# Reading the interface between a minibinder and an HxlR family regulator

The target, an HxlR family transcriptional regulator from Paenibacillus: MSEHSEHNEEYEVCTEVIGEVLKIVAVKRAVHVIGELHDGPQRFNRLRRNLGNISTQSLTVILRHLEQNGIIQRQVMPTMPVTVEYSLTEQGREFEDVLNVIHDWGASRREHRTSLGKASSLSEK

The starting design, a minibinder of 67 residues: MSELEIMKDILREFGITKPKDQEAIAKDIIKDYKENGEILGYPLSSAKSEEEIRRRLRSYASSIFDN

Predicted structure:
Amino acid sequence: MSEHSEHNEEYEVCTEVIGEVLKIVAVKRAVHVIGELHDGPQRFNRLRRNLGNISTQSLTVILRHLEQNGIIQRQVMPTMPVTVEYSLTEQGREFEDVLNVIHDWGASRREHRTSLGKASSLSEK
Amino acid sequence: MSELEIMKDILREFGITKPKDQEAIAKDIIKDYKENGEILGYPLSSAKSEEEIRRRLRSYASSIFDN
Repeated sequence: MSEHSEHNEEYEVCTEVIGEVLKIVAVKRAVHVIGELHDGPQRFNRLRRNLGNISTQSLTVILRHLEQNGIIQRQVMPTMPVTVEYSLTEQGREFEDVLNVIHDWGASRREHRTSLGKASSLSEK
Repeated sequence: MSELEIMKDILREFGITKPKDQEAIAKDIIKDYKENGEILGYPLSSAKSEEEIRRRLRSYASSIFDN
């Protein structure tokens, strides 16, 4: 009884945890923002330029989302004028490693899916 | 006008136009401003008019979005 119940609870917790992680990257371009911060802190305008084709509104929403999830942090510095920079937290750098594994798996999967191709996938996006 | 409403107006100037996003972002920026008062040197509490509050919030927003 208890061992059987423990396995069911462990499986349910596993799927919930994975779901929480997937929500972090479900925001459009969140992965791109994380990647742009790989090499160090950046100001908003530099991020915007480096990402390309992104509005101030969209980037602000993404940065809030990542900050709320502990992936990035904001620093306010006493320069003239005041400087605000965004950077990966320690957790954010760990998360980037997870994304690299996801990327490697996804790239390999894409190569195998040539027969199931994008032609068989009708996506409304 | 309240500080929140002033900040929402300013956000439109920077291209943040969706009302739900404006409110959330404005609250965050105002909170951020108040928590960093020593660094900013111009706390909102010392402002004598709505116009002064607006100038200070706009200057901070520029430091975020235009810098």

The site on the target had a helical part, including Phe44, Asn45, Thr56, Gln57, Thr60, Val61 and Arg64, and a stretch of strands and loop bearing Arg74 and the nonpolar Val76, Met77, Pro78, Val82 and Val84. The binder met this surface with its second and third helices and a loop containing Ile16, Thr17 and Lys18.

Every structure here, and every gain, loss or lack of change, was estimated by computation rather than measured. Each step made a substitution in the best design so far and was judged against that design.

## Step 1: D66G

D66G was predicted to leave binding about the same and was not kept. Binder Asp66, at the end of the third helix, had formed a backbone hydrogen bond with target Asn45. Glycine made no lasting contact, which suggested that this bond contributed little.

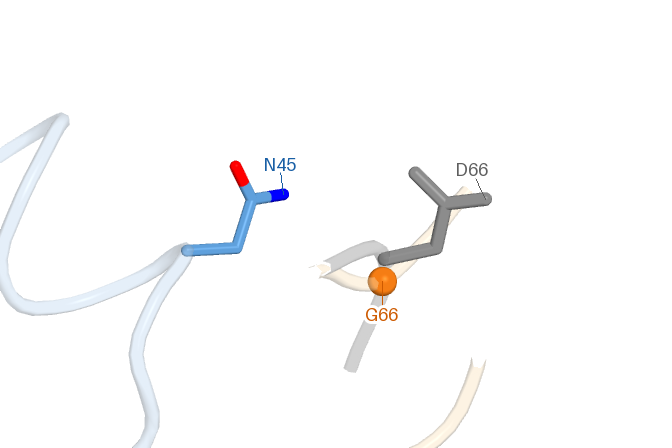
D66G beside target Asn45, with the old side chain in gray, the new one in orange and the target in blue. The close-ups each come from a single predicted structure, whose polar contacts are dashed; the text goes by what most predictions agree on, which may be fewer bonds.

## Step 2: D32L

With D32L, the modelled interface neither improved nor deteriorated, so aspartate stayed. In the second helix, binder Asp32 had formed a salt bridge with target Arg74, whereas leucine lay against Arg74 and Val76. Binder Asp28 took over the salt bridge, perhaps offsetting its loss and that of contacts with target Gln57 and Val61.

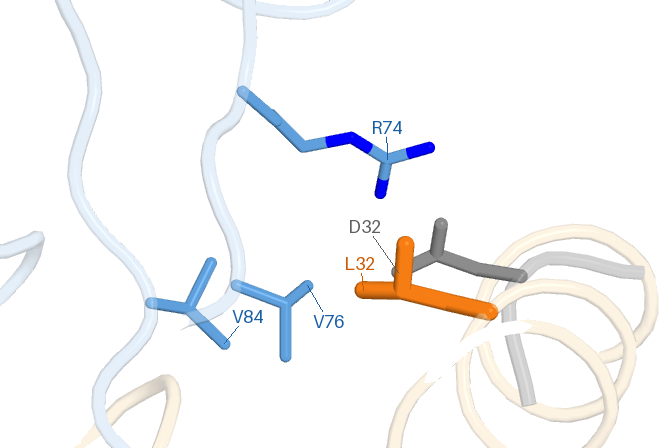
D32L with target Arg74, Val76 and Val84.

## Step 3: I16A

I16A was predicted to weaken binding and was dropped. Binder Ile16 had rested against target Thr56, Gln57 and Thr60, while alanine made only a backbone hydrogen bond to Thr60. Binder Thr17, Lys18 and Asp21 lost their hydrogen bonds to target Gln57, although binder Gly15 gained one. Isoleucine's branched side chain probably helped hold the loop in position.

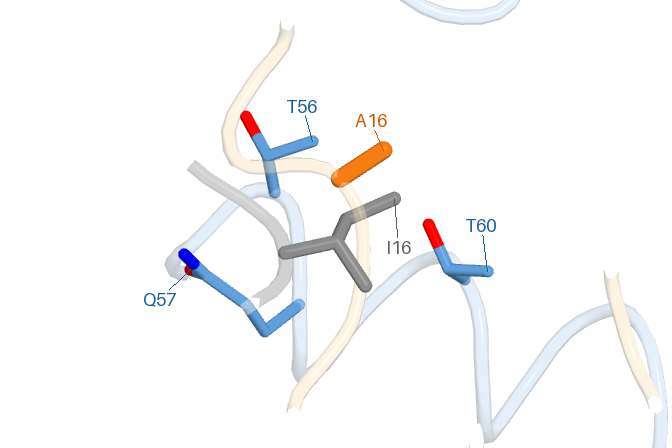
I16A with target Thr56, Gln57 and Thr60.

## Step 4: I25W

The I25W variant was expected to be a far weaker binder and was discarded. Binder Ile25, in the second helix, had sat against target Thr60. The tryptophan variant could not be placed reliably on the target, so its contacts were unknown. The large indole ring may simply have lacked room.

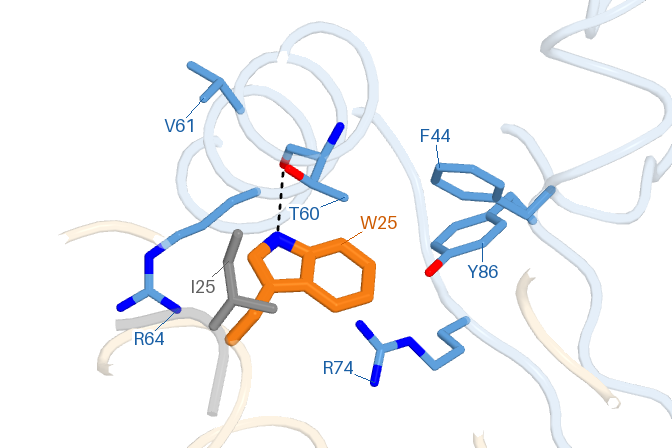
I25W among target Phe44, Thr60, Val61, Arg64, Arg74 and Tyr86.

## Step 5: I64Y

I64Y was predicted to diminish binding, and isoleucine remained. Binder Ile64, in the third helix, had made nonpolar contact with target Val84. Tyrosine instead lay against target Arg74 and hydrogen-bonded to it. Binder Asp66 gained contacts with target Arg43 and Asn45, while binder Lys18 lost its backbone bond to target Gln57. The new interactions apparently could not replace the hydrophobic fit of isoleucine against valine.

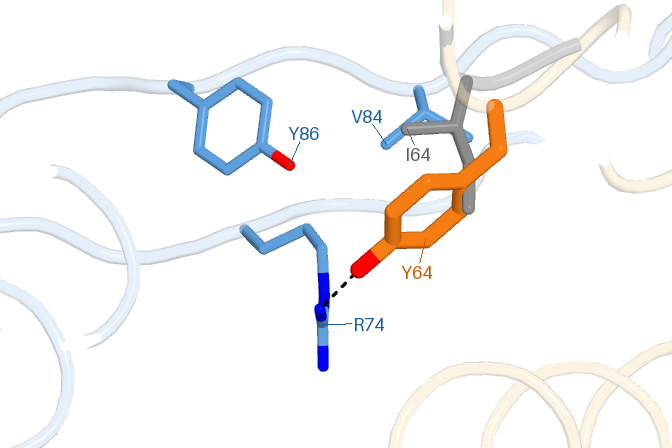
I64Y with target Arg74, Val84 and Tyr86.

## Step 6: T17Q

T17Q made no appreciable difference to predicted binding and was not adopted. Threonine and glutamine at this binder loop position each formed a backbone hydrogen bond with target Gln57, which may explain why the side chain mattered little. Binder Asn67 also came to touch target Arg43, without evident benefit.

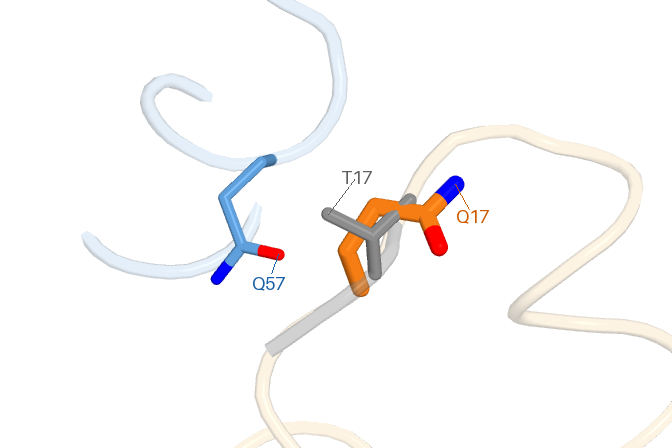
T17Q beside target Gln57.

## Step 7: F65Y

F65Y was predicted to strengthen binding, giving a new best design so far. Binder Phe65, in the third helix, had nestled against target Phe44, Thr56 and Thr60. Tyrosine preserved those contacts and added a hydrogen bond to target Thr60 and a backbone hydrogen bond to target Asn45. A ring bearing a hydroxyl plausibly suited a patch that was itself partly aromatic and partly polar.

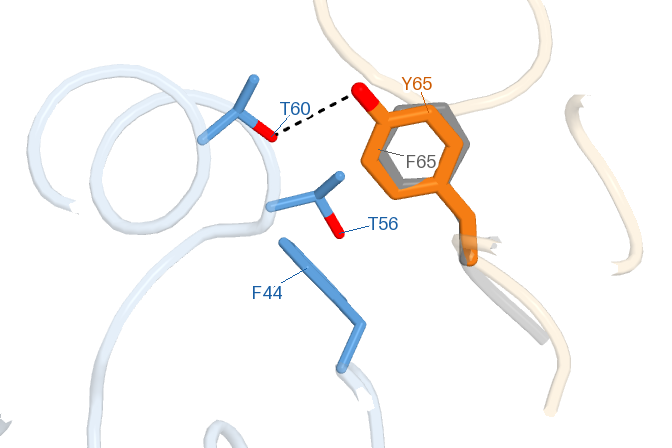
F65Y with target Phe44, Thr56 and Thr60.

## Step 8: F14Y

The F14Y variant was predicted to bind about as well as the F65Y design and was set aside. At this position in the binder's first helix, either ring only grazed target Thr56, so the added hydroxyl seemed to have no partner.

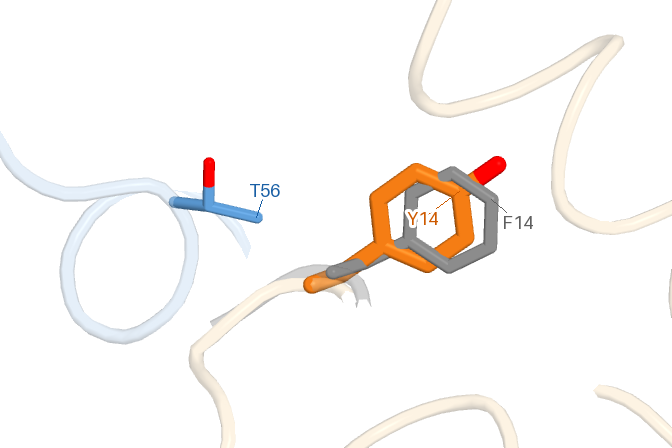
F14Y beside target Thr56.

## Step 9: S63A

S63A had a neutral effect on predicted binding, and serine stayed. Binder Ser63, in the third helix, had touched target Val82 and hydrogen-bonded to its backbone. Alanine, lacking the hydroxyl, merely brushed target Val82 and Val84, and binder Lys18 lost its backbone bond to target Gln57. These hydrogen bonds appeared dispensable.

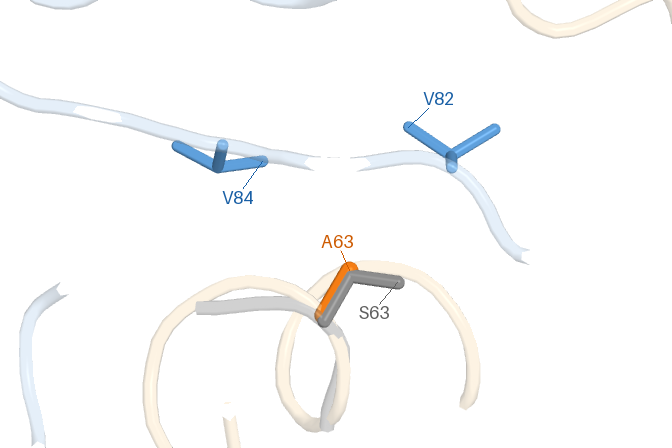
S63A with target Val82 and Val84.

## Step 10: D32S

With D32S the modelled interface improved, and the substitution was carried forward alongside F65Y. Binder Ser32 formed a hydrogen bond to target Arg74 in place of aspartate's salt bridge, while binder Tyr60 lost contact with target Val84. These changes did not readily explain the gain. Since leucine had been neutral here, small size or polarity may have mattered beyond the removal of charge.

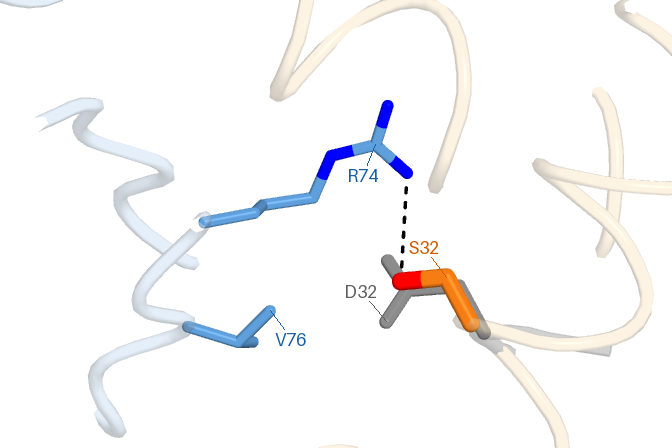
D32S with target Arg74 and Val76.

## Step 11: K18N

K18N left predicted binding essentially unchanged and was not kept. In the binder loop, Lys18 had leaned on target Gln57, whereas asparagine formed a backbone hydrogen bond with it. The exchange appeared to be an even one.

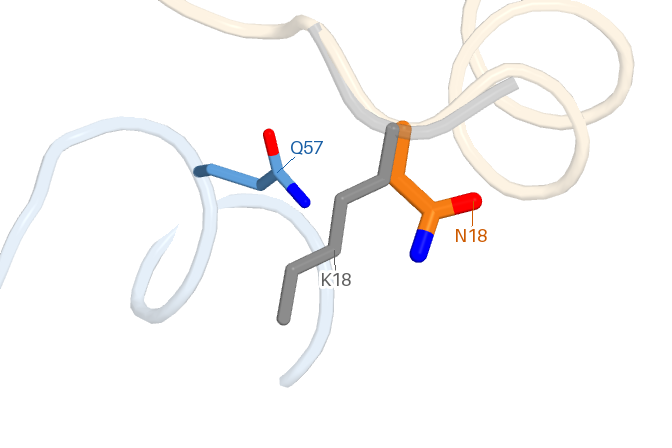
K18N beside target Gln57.

## Step 12: I16Y

The I16Y variant was predicted to bind worse and was dropped. Binder Ile16 had covered target Thr56, Gln57 and Thr60, but tyrosine shifted to Gln57, Thr60 and Val61. Binder Asp21 lost its hydrogen bond to target Gln57, and packing against target Arg64 passed from binder Asp28 to Ile25. Alanine had also lost the Thr56 contact and the Asp21 bond, suggesting that the position needed a side chain of intermediate size.

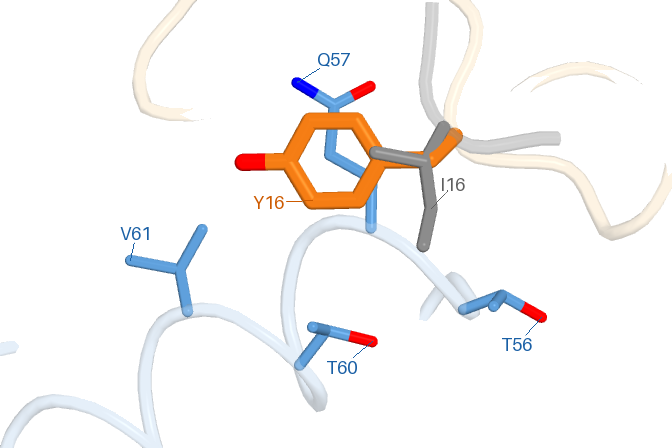
I16Y with target Thr56, Gln57, Thr60 and Val61.

## Step 13: L40I

L40I was predicted to boost binding and joined D32S/F65Y in the best design so far. Binder Leu40, in the second helix, had pressed against target Val82. Isoleucine scarcely reached that valine, but binder Tyr60 now lay against it. Moving the side chain's branch point may have let the tyrosine settle there, making the benefit indirect.

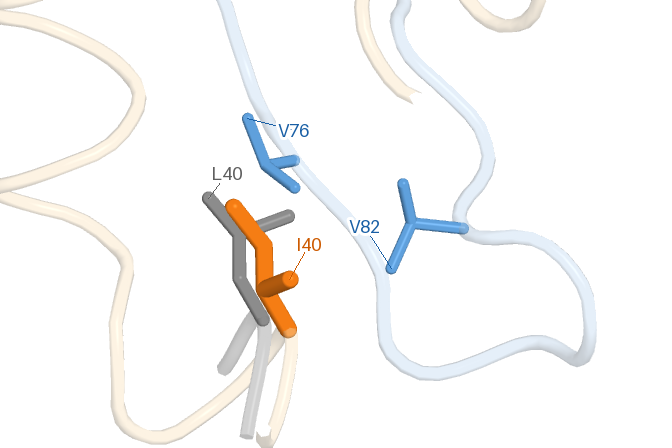
L40I with target Val76 and Val82.

## Step 14: S63A

S63A, now made in D32S/L40I/F65Y, again left predicted binding much the same and was not retained. Binder Ala63 lost serine's hydrogen bond to the backbone of target Val82 but stayed in contact with that residue. Agreement across different backgrounds supported the inference that the hydroxyl was optional.

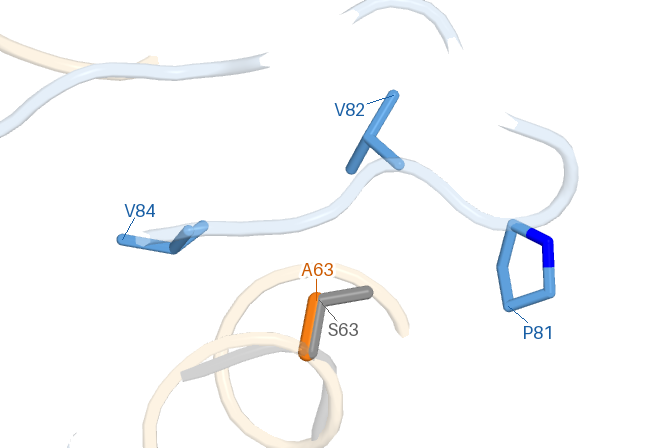
S63A with target Pro81, Val82 and Val84.

## Step 15: S59Q

The S59Q variant was expected to be neither a stronger nor a weaker binder, so serine remained. Neither residue at this position in the binder's third helix made persistent contact with the target, a likely reason for the tolerance.

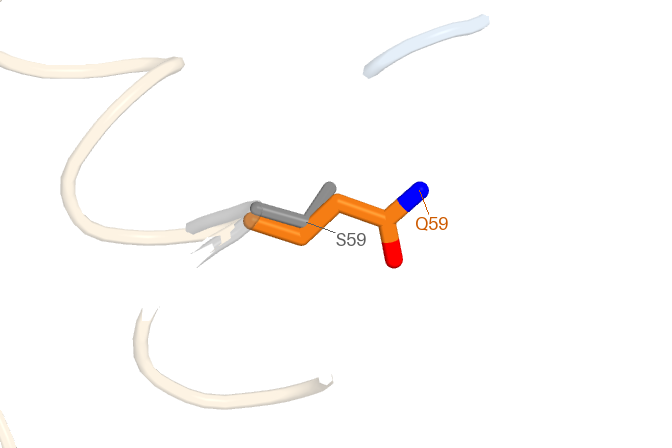
S59Q, with no target residue close enough to be drawn.

## Step 16: N36V

With N36V the modelled interface deteriorated, and asparagine stayed. Binder Asn36, in the second helix, had rested on target Val76. Valine kept that contact and reached target Pro78, as did binder Ile40. However, binder Ile39 lost target Val76 and Met77, and binder Tyr65 lost its hydrogen bond to target Thr60. Valine matched the nonpolar surface locally but may have shifted the binder at a greater cost elsewhere.

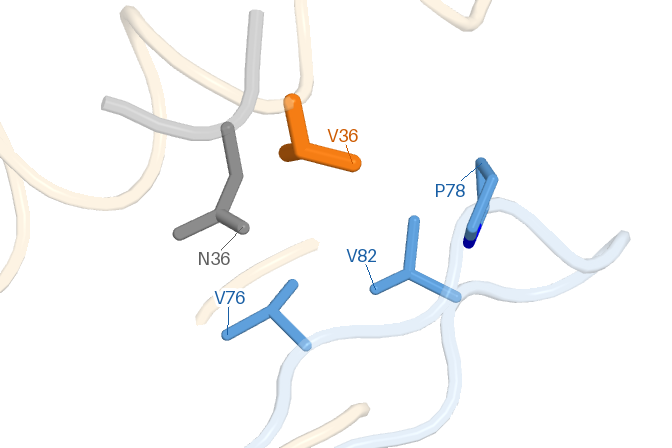
N36V with target Val76, Pro78 and Val82.

## Step 17: K18N

K18N, this time with L40I present, was predicted to have little effect on binding and was not adopted. Binder Lys18 had lain against target Gln57, which asparagine now hardly touched. The lysine's contact therefore seemed to add little.

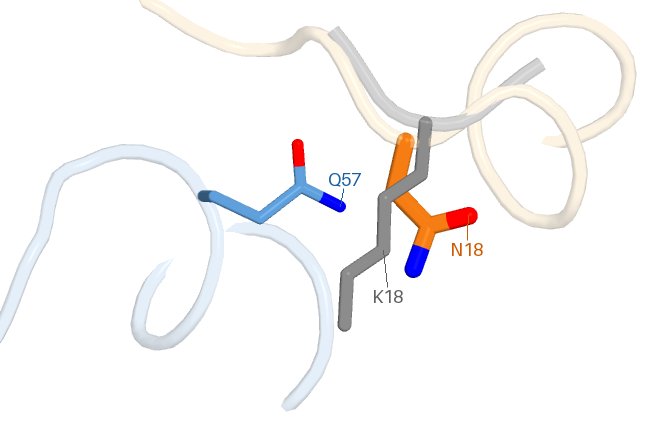
K18N near target Gln57.

## Step 18: D66N

After D66N, predicted binding held level, and aspartate was retained. By now binder Asp66 only skimmed target Asn45, and asparagine did likewise. Together with the glycine result, this suggested that the position needed no negative charge.

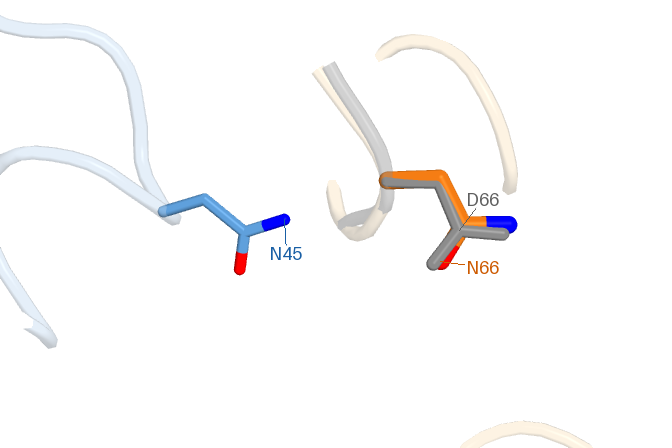
D66N beside target Asn45.

## Step 19: R55E

R55E was predicted neither to strengthen nor to weaken binding and was not kept. It reversed a charge in the binder's third helix, but neither arginine nor glutamate engaged the target steadily, which probably accounted for the neutral outcome.

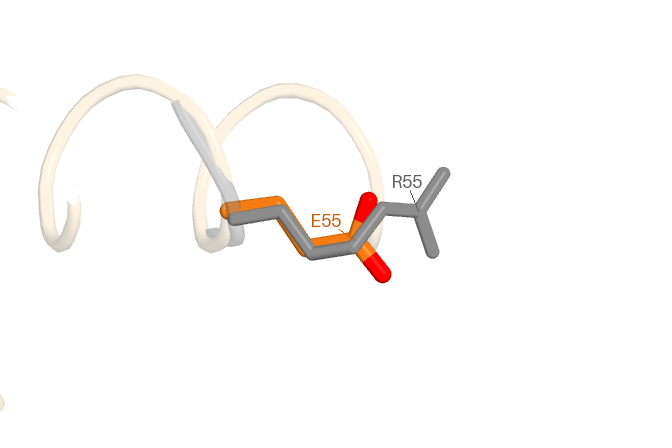
R55E, with no target residue near enough to be shown.

## The best design and what the target wants

The best design overall carried D32S/L40I/F65Y. It was predicted to bind far better than the starting design, and its interface was modelled with confidence.

Its sequence: MSELEIMKDILREFGITKPKDQEAIAKDIIKSYKENGEIIGYPLSSAKSEEEIRRRLRSYASSIYDN

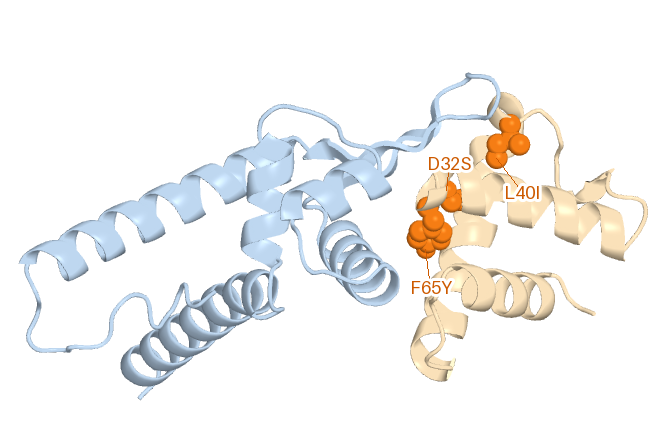
The whole final complex, with the target in pale blue, the binder in pale orange and the side chains that differ from the start as orange spheres.

On the target's helical surface, the predictions favored medium-sized, branched hydrophobic side chains at binder positions 16 and 25, against target Thr60 and its neighbors. At binder position 65 they favored tyrosine, which combined aromatic contact with a hydrogen bond to that threonine. Binder Asp21 and Asp28 supplied polar contacts with target Gln57 and Arg64, respectively, although neither was tested by substitution.

On the target's strands and loop, the predictions favored binder Ile64 against target Val84, a small uncharged polar serine at binder position 32 near target Arg74, and asparagine over valine at binder position 36. Binder Ile39 and Tyr60 covered the nonpolar surface around target Val76, and isoleucine was preferred to leucine at binder position 40. Binder positions 14, 17, 18, 55, 59, 63 and 66 tolerated the substitutions tried, without predicted gain.

The predictions argued against shrinking binder Ile16 to alanine, against placing large aromatic rings at binder positions 16, 25 or 64, and against adding local nonpolar contact at the expense of the interactions made by binder Ile39 and Tyr65.